The target is a DUF5872 domain-containing protein from a viral metagenome, possibly one domain of it: MSKTYKSRGRGRGIATRGWKNEKPGFHQKSVMLRKCGKKCFLGPGKSFPICKKNTCKVSSKGVYSAYIRARQYRTKGRKYRNISKKANNLLIRMGEKR

The starting binder is a nanobody, numbered sequentially along its chain: EVQLVESGGGLVQPGGSLRLSCAASGFTPGHANTAWFRQAPGKEREFVAESGFGGGTLYGASVVGRFTMSRDDSKNTVYLQMNSLRAEDTAVYYCAADGPADVPGGAEYWGQGTLVTVSS

In silico complex, binder last:
Amino acid sequence: MSKTYKSRGRGRGIATRGWKNEKPGFHQKSVMLRKCGKKCFLGPGKSFPICKKNTCKVSSKGVYSAYIRARQYRTKGRKYRNISKKANNLLIRMGEKR
Amino acid sequence: EVQLVESGGGLVQPGGSLRLSCAASGFTPGHANTAWFRQAPGKEREFVAESGFGGGTLYGASVVGRFTMSRDDSKNTVYLQMNSLRAEDTAVYYCAADGPADVPGGAEYWGQGTLVTVSS
């Protein structure tokens, strides 16, 4: 009996559950940009953080949060469509969706 | 529209205490990261304290143990209780916030500041 791994994305509520406790605060984002660099932010500056606070480790919850938010704003400009594409590609690489 | 208005600054003697308030509007209560910063004349702005979306408070090394940040979500107000004040705490104190969670563009909001002077 083989175990089938779901390769489809998770529901939005489950996929981002607990992110509010992991996402960096106001000043923490500044510190993380300095220490971790742009890998922890999918948008310009300190926007769309995706790493767990106090770390340089990308969180799938953070990437899902960025994906959902960027899609909400997809009609507000090309940068949001680009951010959602980056987030989607990253989720695929992490094995979180297809 | 997001607005942050600080109050409670003034003149206080070394060793004294002062409580700053930051009234916020335009947020959903409990959905913003908030922080206090200060800027003394001729110096760069310095981190003082922040409270994250999920709770928990982080303090700058120069104020840890003396300052306490708190919030009252029913009044949409954050506070900075400053005890054991020293001359080097003299600065304009700013309240800052991110907009509602993960606001695109990394929008930051700042108050106009309230002056605290610690002098004999």
């Amino acid at each position: 009996m083989s175990k089938t791994y779901k390769s489809r994305g998770r529901g939005r509520g489950i996929a981002t559950r607990g992110w509010k406790n992991e996402k960096p605060g106001f000043h923490q984002k500044s510190v993380m940009l300095r220490k971790c660099g742009k890998k922890c932010f999918l948008g310009p500056g300190k926007s769309f953080p995706i790493c767990k606070k106090n770390t340089c480790k990308v969180s799938s919850k953070g990437v899902y949060s960025a994906y959902i938010r960027a899609r909400q704003y997809r009609t507000k400009g090309r940068k949001y469509r680009n951010i959602s594409k980056k987030a989607n590609n990253l989720l695929i690489r992490m094995g979180e969706k297809r | 529209e997001v607005q942050l208005v600080e109050s409670g600054g003034g003149l206080v003697q070394p060793g004294g205490s002062l409580r700053l308030s930051c009234a916020a509007s335009g947020f959903t209560p409990g959905h913003a990261n908030t922080a206090w910063f200060r800027q003394a004349p001729g110096k760069e702005r310095e981190f003082v304290a922040e409270s994250g979306f999920g709770g928990g408070t982080l303090y700058g090394a120069s104020v840890v143990g003396r300052f306490t940040m708190s919030r009252d979500d029913s009044k949409n107000t954050v506070y900075l209780q400053m005890n054991s004040l020293r001359a080097e705490d003299t600065a304009v104190y700013y309240c800052a916030a991110d907009g509602p969670a993960d606001v695109p563009g990394g929008a930051e909001y700042w108050g106009q500041g309230t002056l605290v002077t610690v002098s004999s």

The site spans target helices and loops, mixing aromatic residues (Phe26, Phe48, Tyr73, Tyr80) with basic ones (Lys20, Lys23, Lys29, Lys46, Arg69). Every mutation is in the binder and is made on the running best. However plausible they look, all structures and binding effects here are computed, not measured.

## Round 1

Should you prioritize Asn33Val/Pro100Arg/Gly105Ser when choosing binders to make? No, predicted binding falls sharply. Asn33 in CDR1 rested on target Gly25 and Phe26, while CDR3's Pro100 and Gly105 only grazed the site. The variant has no reliable pose. Arginine may be repelled by this basic surface, but no mutation is isolated.

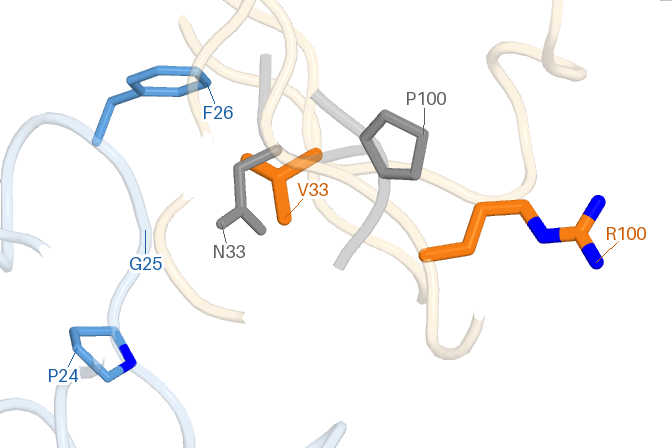
Asn33Val and Pro100Arg by target Pro24, Gly25 and Phe26, with old side chains gray, new ones orange and target residues blue. The close-ups each come from a single predicted structure, whose polar contacts are dashed; a bond that most other predictions lack is treated as absent in the text.

## Round 2

Does Asp98Gly favour or disfavour binding? It strongly disfavours it in the prediction. Asp98 in CDR3 lay against target Phe26 and formed a salt bridge with Lys29. Glycine can do neither and loosens the loop, which may explain why no convincing pose remains.

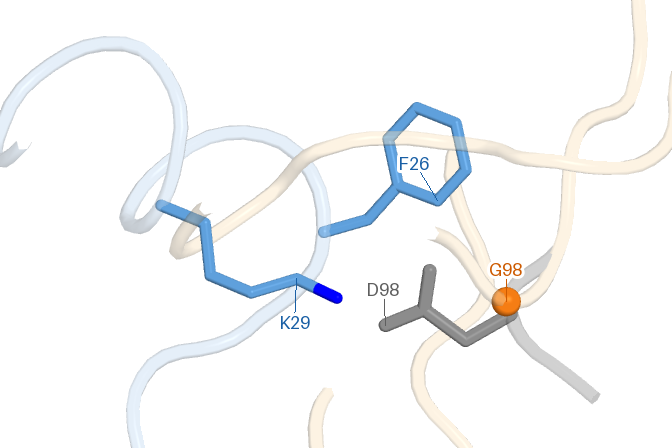
Asp98Gly, overlaid on the earlier pose, with target Phe26 and Lys29.

## Round 3

Would Ala35Thr/Phe53Val/Ala101Gly be a step backward? Yes, modelled binding worsens greatly. Ala35 touched target Phe26, Phe53 leaned on Lys20, and the backbone of Ala101 hydrogen-bonded to Arg69. With all three loops altered and the pose uncertain, the cause stays open.

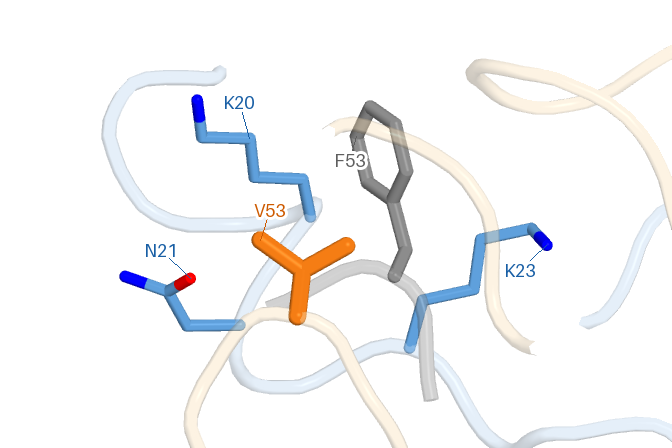
Phe53Val near target Lys20, Asn21 and Lys23.

## Round 4

Would Pro104Val bind any differently from the running best? Yes, it is predicted to bind far more weakly, with no settled pose. Pro104 nestled among target Phe48, Tyr73 and Tyr80. Valine is also hydrophobic, so proline's ring shape or its restraint on CDR3 probably matters.

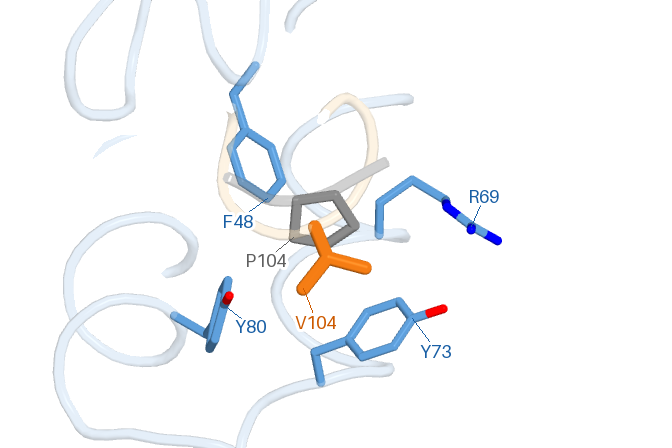
Pro104Val with target Phe48, Arg69, Tyr73 and Tyr80.

## Round 5

Would you call Phe53Ser a stronger or weaker binder? Stronger, by prediction, and it becomes the running best. Both side chains at this CDR2 position touch target Lys20, so that contact does not explain the gain. A small hydroxyl may suit the lysine-rich surroundings better than an aromatic ring.

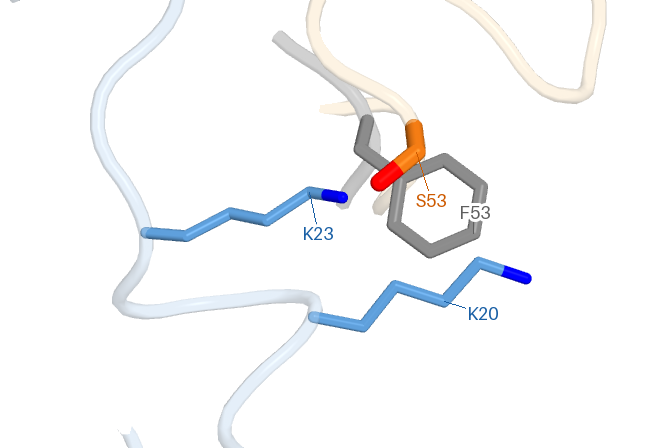
Phe53Ser beside target Lys20 and Lys23.

## Round 6

Should you prioritize Gly54Asn/Leu58Gln/Ala101Leu? Yes, predicted binding rises, and all three are carried forward. Where Gly54 only brushed the target, Asn54 lies against its Lys20 and hydrogen-bonds to its Asn21. Gln58 turns simple packing on target Gln28 into a hydrogen bond. Leu101 bonds through its backbone to target Arg69, which Ala101 by now only grazed. The credit cannot be divided.

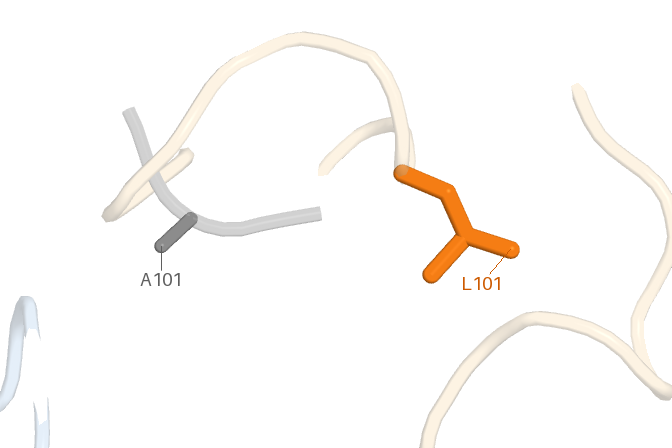
Ala101Leu, with the old binder overlaid on the new pose and no target residue close enough to draw.

## Round 7

Does Asp98Met/Asp102Ile/Pro104Val favour or disfavour binding? It heavily disfavours predicted binding, leaving no dependable pose. It removes the salt bridge to target Lys29 and the proline in the aromatic patch; Asp102 made little contact. Earlier single mutations at 98 and 104 suggest either loss could suffice.

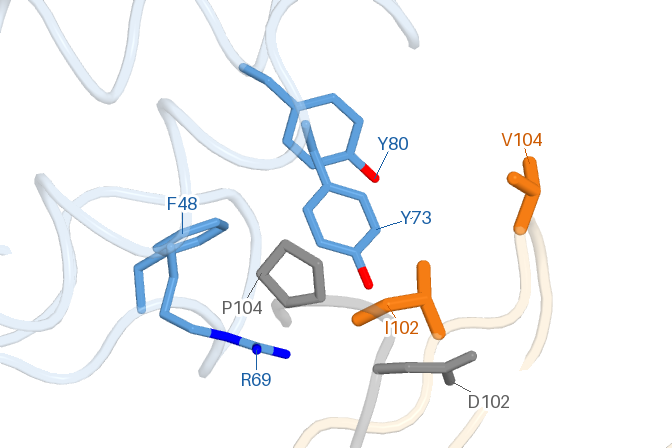
Pro104Val and Asp102Ile, overlaid on the earlier pose, with target Phe48, Arg69, Tyr73 and Tyr80.

## Round 8

Would Gln58Tyr/Ala96Val/Glu108Trp be a step backward? Yes, a large one in the model, which cannot place the binder confidently. Gln58 bonded to target Gln28, Ala96 and Glu108 flanked Phe26, and Glu108 paired with Lys46. Added bulk may crowd Phe26, and the charge pair is forfeited.

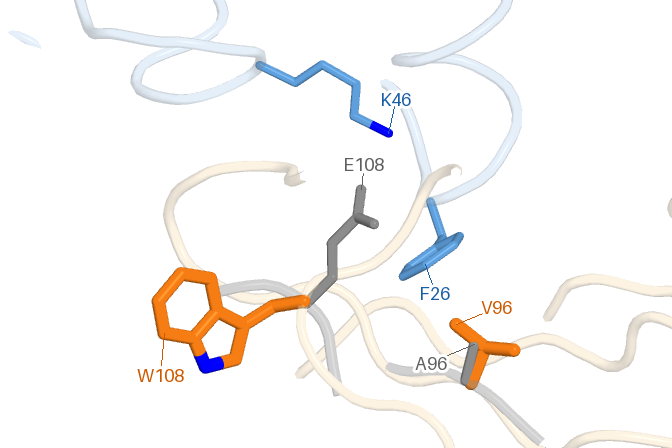
Glu108Trp and Ala96Val, overlaid on the earlier pose, with target Phe26 and Lys46.

## Round 9

Would Pro100Asp/Asp102Asn/Gly105Lys bind any differently? Yes, more strongly by prediction, making it the running best. Pro100 had no steady partner, whereas Asp100 forms a salt bridge with target Lys23. Asn102 trades glancing contacts for a hydrogen bond to target Lys29 and packing on Lys46. Lys105, like the glycine, merely skims the target. The gain comes although Asn54 loses its bond to target Asn21 and Pro104 leaves target Tyr80.

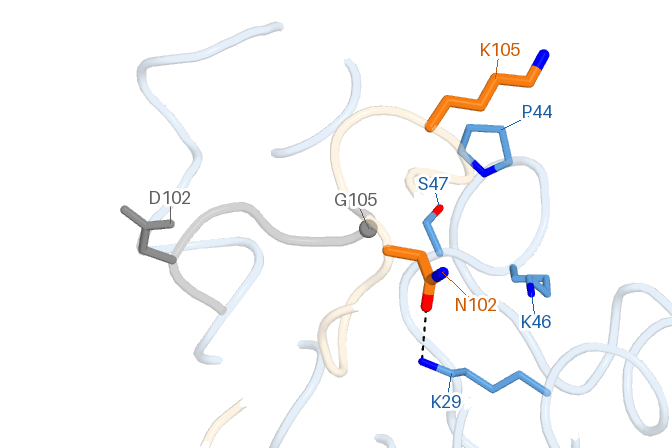
Asp102Asn and Gly105Lys, with the old binder overlaid on the new pose, near target Lys29, Pro44, Lys46 and Ser47.

## Round 10

Does Asn102Asp make a stronger or weaker binder? Neither; predicted binding is comparable, and the running best stays. Aspartate loses the contacts with target Lys29 and Lys46 and finds no steady replacement. They appear dispensable, so position 102 probably did not drive the previous gain.

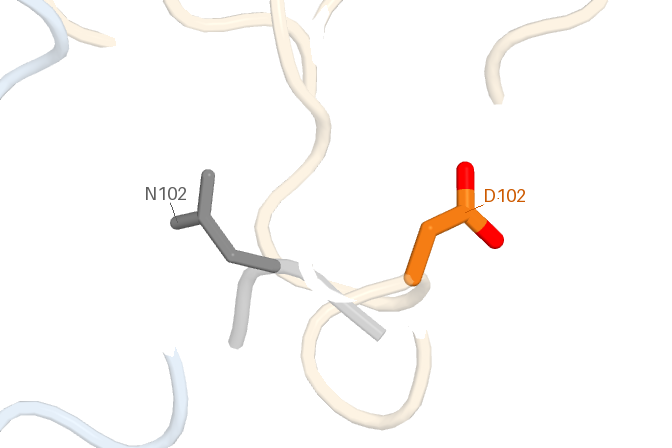
Asn102Asp, with the old binder overlaid on the new pose and no target residue close enough to draw.

## Round 11

Should you prioritize Glu50Phe/Asp100Lys/Asn102Asp? No, predicted binding collapses, along with confidence in the pose. Glu50 in CDR2 hydrogen-bonded to the backbone of target Phe26, His27 and Gln28, which a phenyl ring cannot do. Lys100 puts a like charge where Asp100 paired with target Lys23. Since Asn102Asp alone was neutral, suspicion falls on these two.

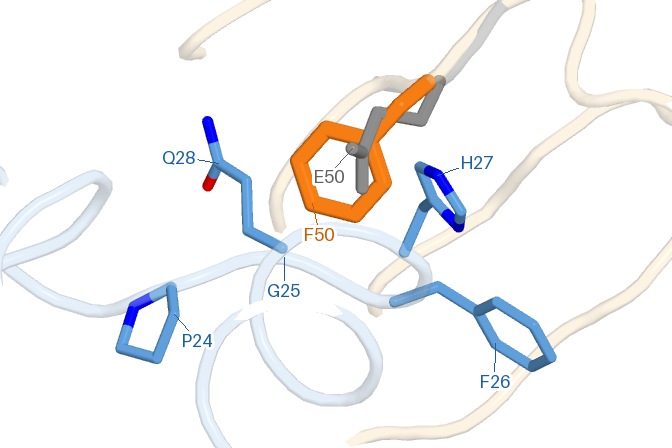
Glu50Phe, overlaid on the earlier pose, with target Pro24 through Gln28.

## Round 12

Does Asn54Gly/Leu101Asn/Asn102Asp favour or disfavour binding? It does neither in the prediction and is not kept. Gly54 gives up a bond to the backbone of target Lys20. Asn101 still touches target Phe48 but loses leucine's backbone bond to it and its packing on Arg69. Asp102 makes only fleeting contacts. These positions seem tolerant.

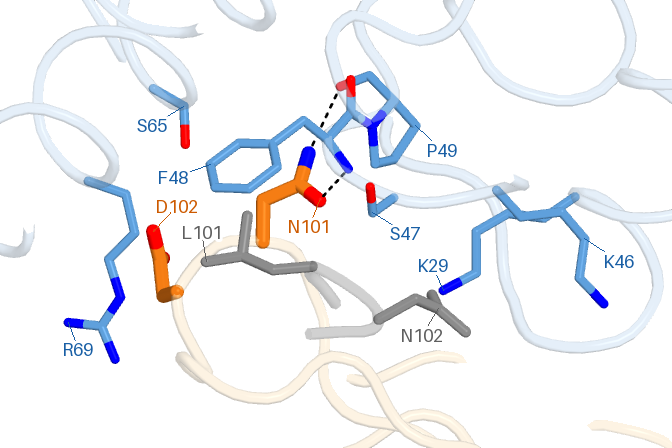
Leu101Asn and Asn102Asp near target Lys29, Lys46, Phe48 and Arg69.

## Round 13

Would Asp98Glu/Asp100Gly/Lys105Leu be a step backward? Yes, predicted binding worsens. Glu98 keeps the salt bridge to target Lys29, and Leu105 adds packing on target Pro44, Phe48, Lys79 and Tyr80. Gly100, however, loses the pairing with target Lys23. That loss, or removing Lys105, may outweigh the extra packing.

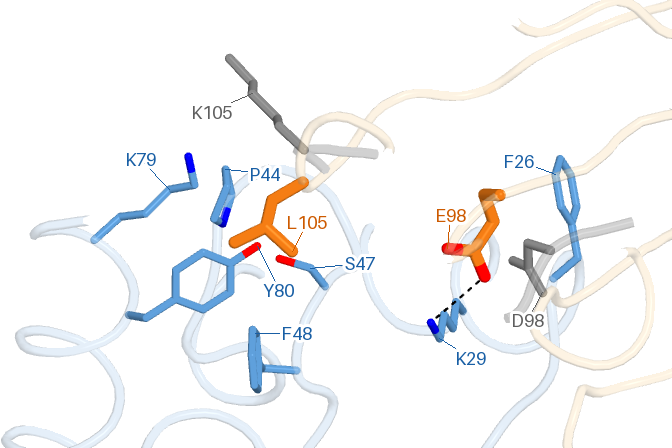
Lys105Leu and Asp98Glu with target Phe26, Lys29, Pro44, Phe48, Lys79 and Tyr80.

## Round 14

Would Asn54Thr bind any differently? No, essentially no differently in the model, so Asn54 stays. Threonine preserves the hydrogen bond to the backbone of target Lys20 and also rests against that residue. As with glycine earlier, this position seems forgiving.

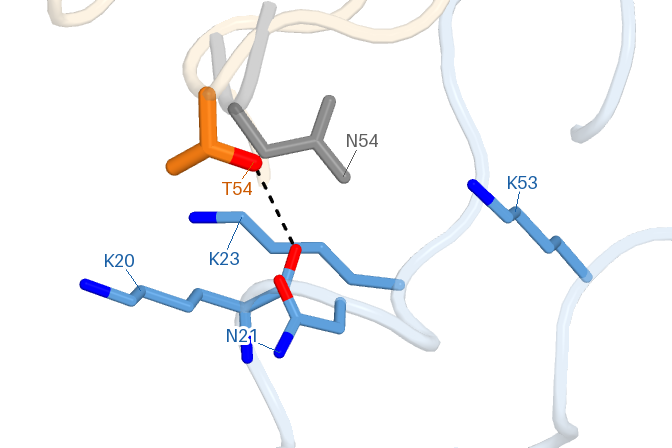
Asn54Thr near target Lys20, Asn21, Lys23 and Lys53.

## Round 15

Would you call Gln58Leu/Leu101Asn/Asn102Asp stronger or weaker? Weaker, by prediction. Leu58 still touches target Gln28 but cannot hydrogen-bond to it, while Asn101 and Asp102 largely disengage. Those two were tolerated in round 12, which points to Gln58's bond, although Asn101 also sits more loosely here.

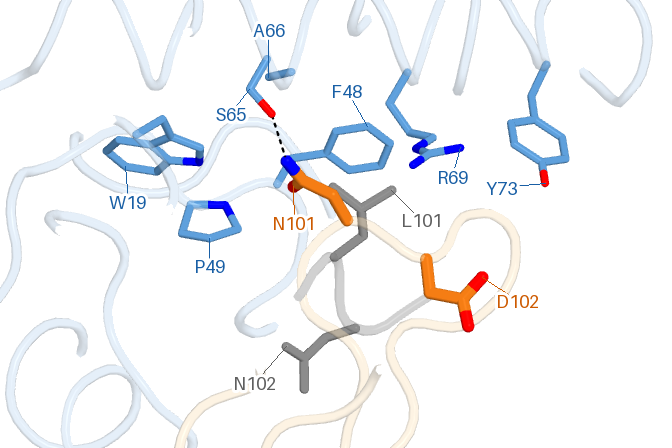
Leu101Asn and Asn102Asp near target Trp19, Phe48, Ser65, Arg69 and Tyr73.

## Round 16

Should you prioritize Lys105Gly? No, predicted binding falls. Lys105 only brushed target Pro44 and glycine has no steady contact, so the contacts explain little. Glycine may leave CDR3 too flexible.

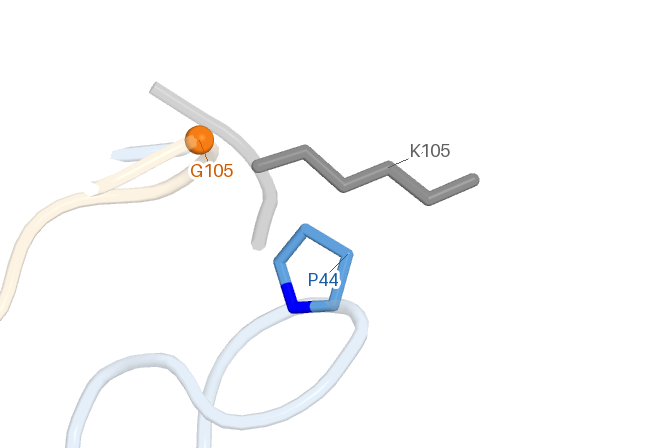
Lys105Gly beside target Pro44.

## Round 17

Does Asn33Thr/Gly99Met/Asp100Asn favour or disfavour binding? It strongly disfavours modelled binding. Thr33 stays on target Gly25 and swaps packing on Phe26 for a bond to its backbone. Met99 loses glycine's backbone bond to target Lys29, and uncharged Asn100 loses the salt bridge to target Lys23. Weakening both lysine anchors is a plausible cause.

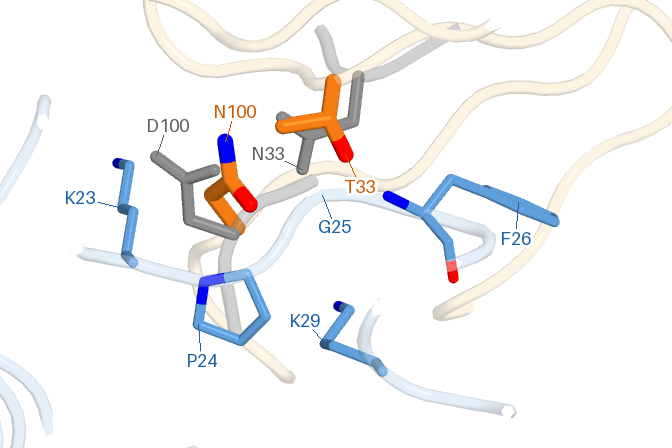
Asn33Thr and Asp100Asn with target Lys23 through Phe26, and Lys29.

## Round 18

Would Asn33Phe/Asp100Ile/Val103Ser be a step backward? Yes, predicted binding worsens greatly. Phe33 shifts from target Phe26 to Lys23, keeping Gly25, and Ile100 loses the salt bridge. Ser103 abandons valine's packing on target Phe48 and Tyr73. Elsewhere, Lys105 reaches target Phe48, but Ser53 and Asn54 lose their bonds to target Lys23 and Lys20. No single loss can be blamed.

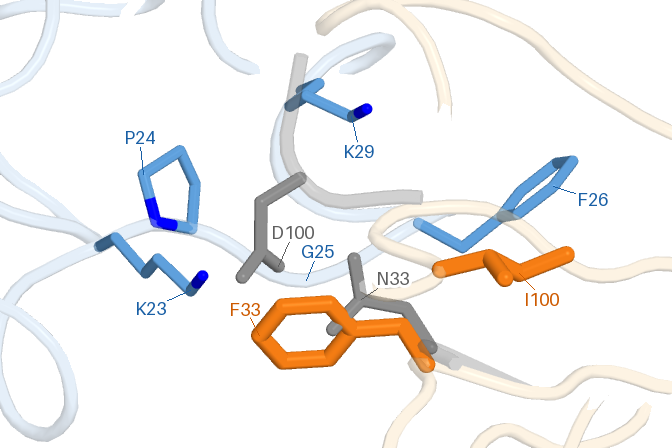
Asn33Phe and Asp100Ile with target Lys23 through Phe26, and Lys29.

## The final design

The overall best comes from round 9 and carries Phe53Ser/Gly54Asn/Leu58Gln/Pro100Asp/Ala101Leu/Asp102Asn/Gly105Lys. It is predicted to bind far better than the start, with a moderately confident interface.

Its sequence is: EVQLVESGGGLVQPGGSLRLSCAASGFTPGHANTAWFRQAPGKEREFVAESGSNGGTQYGASVVGRFTMSRDDSKNTVYLQMNSLRAEDTAVYYCAADGDLNVPKGAEYWGQGTLVTVSS

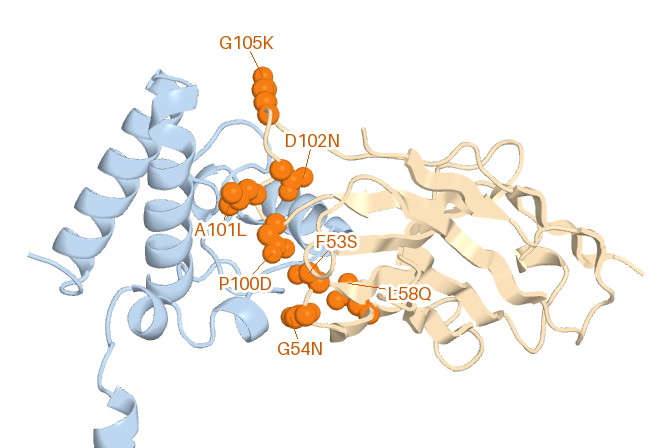
The final complex, with the target pale blue, the binder pale orange and side chains that differ from the start as orange spheres.

## What the target wants

The predictions favour keeping the pocket around target Phe26, formed by binder Asn33, Ala35, Phe37, Ala96, Asp98, Glu108 and Trp110, with Glu50 holding the nearby target backbone. They favour acids at binder positions 98, 100 and 108, facing target Lys29, Lys23 and Lys46. Apart from Asp98, these residues were changed only in combination, if at all.

They also favour small, polar Ser53, hydrogen-bonding Gln58, and Val103 and Pro104 near the target's aromatic patch. Lysine beats glycine at 105 for unclear reasons, while 54, 101 and 102 tolerate some change. The predictions caution against removing the anchoring acids, replacing Gly99 or Pro104, and adding bulk around target Phe26.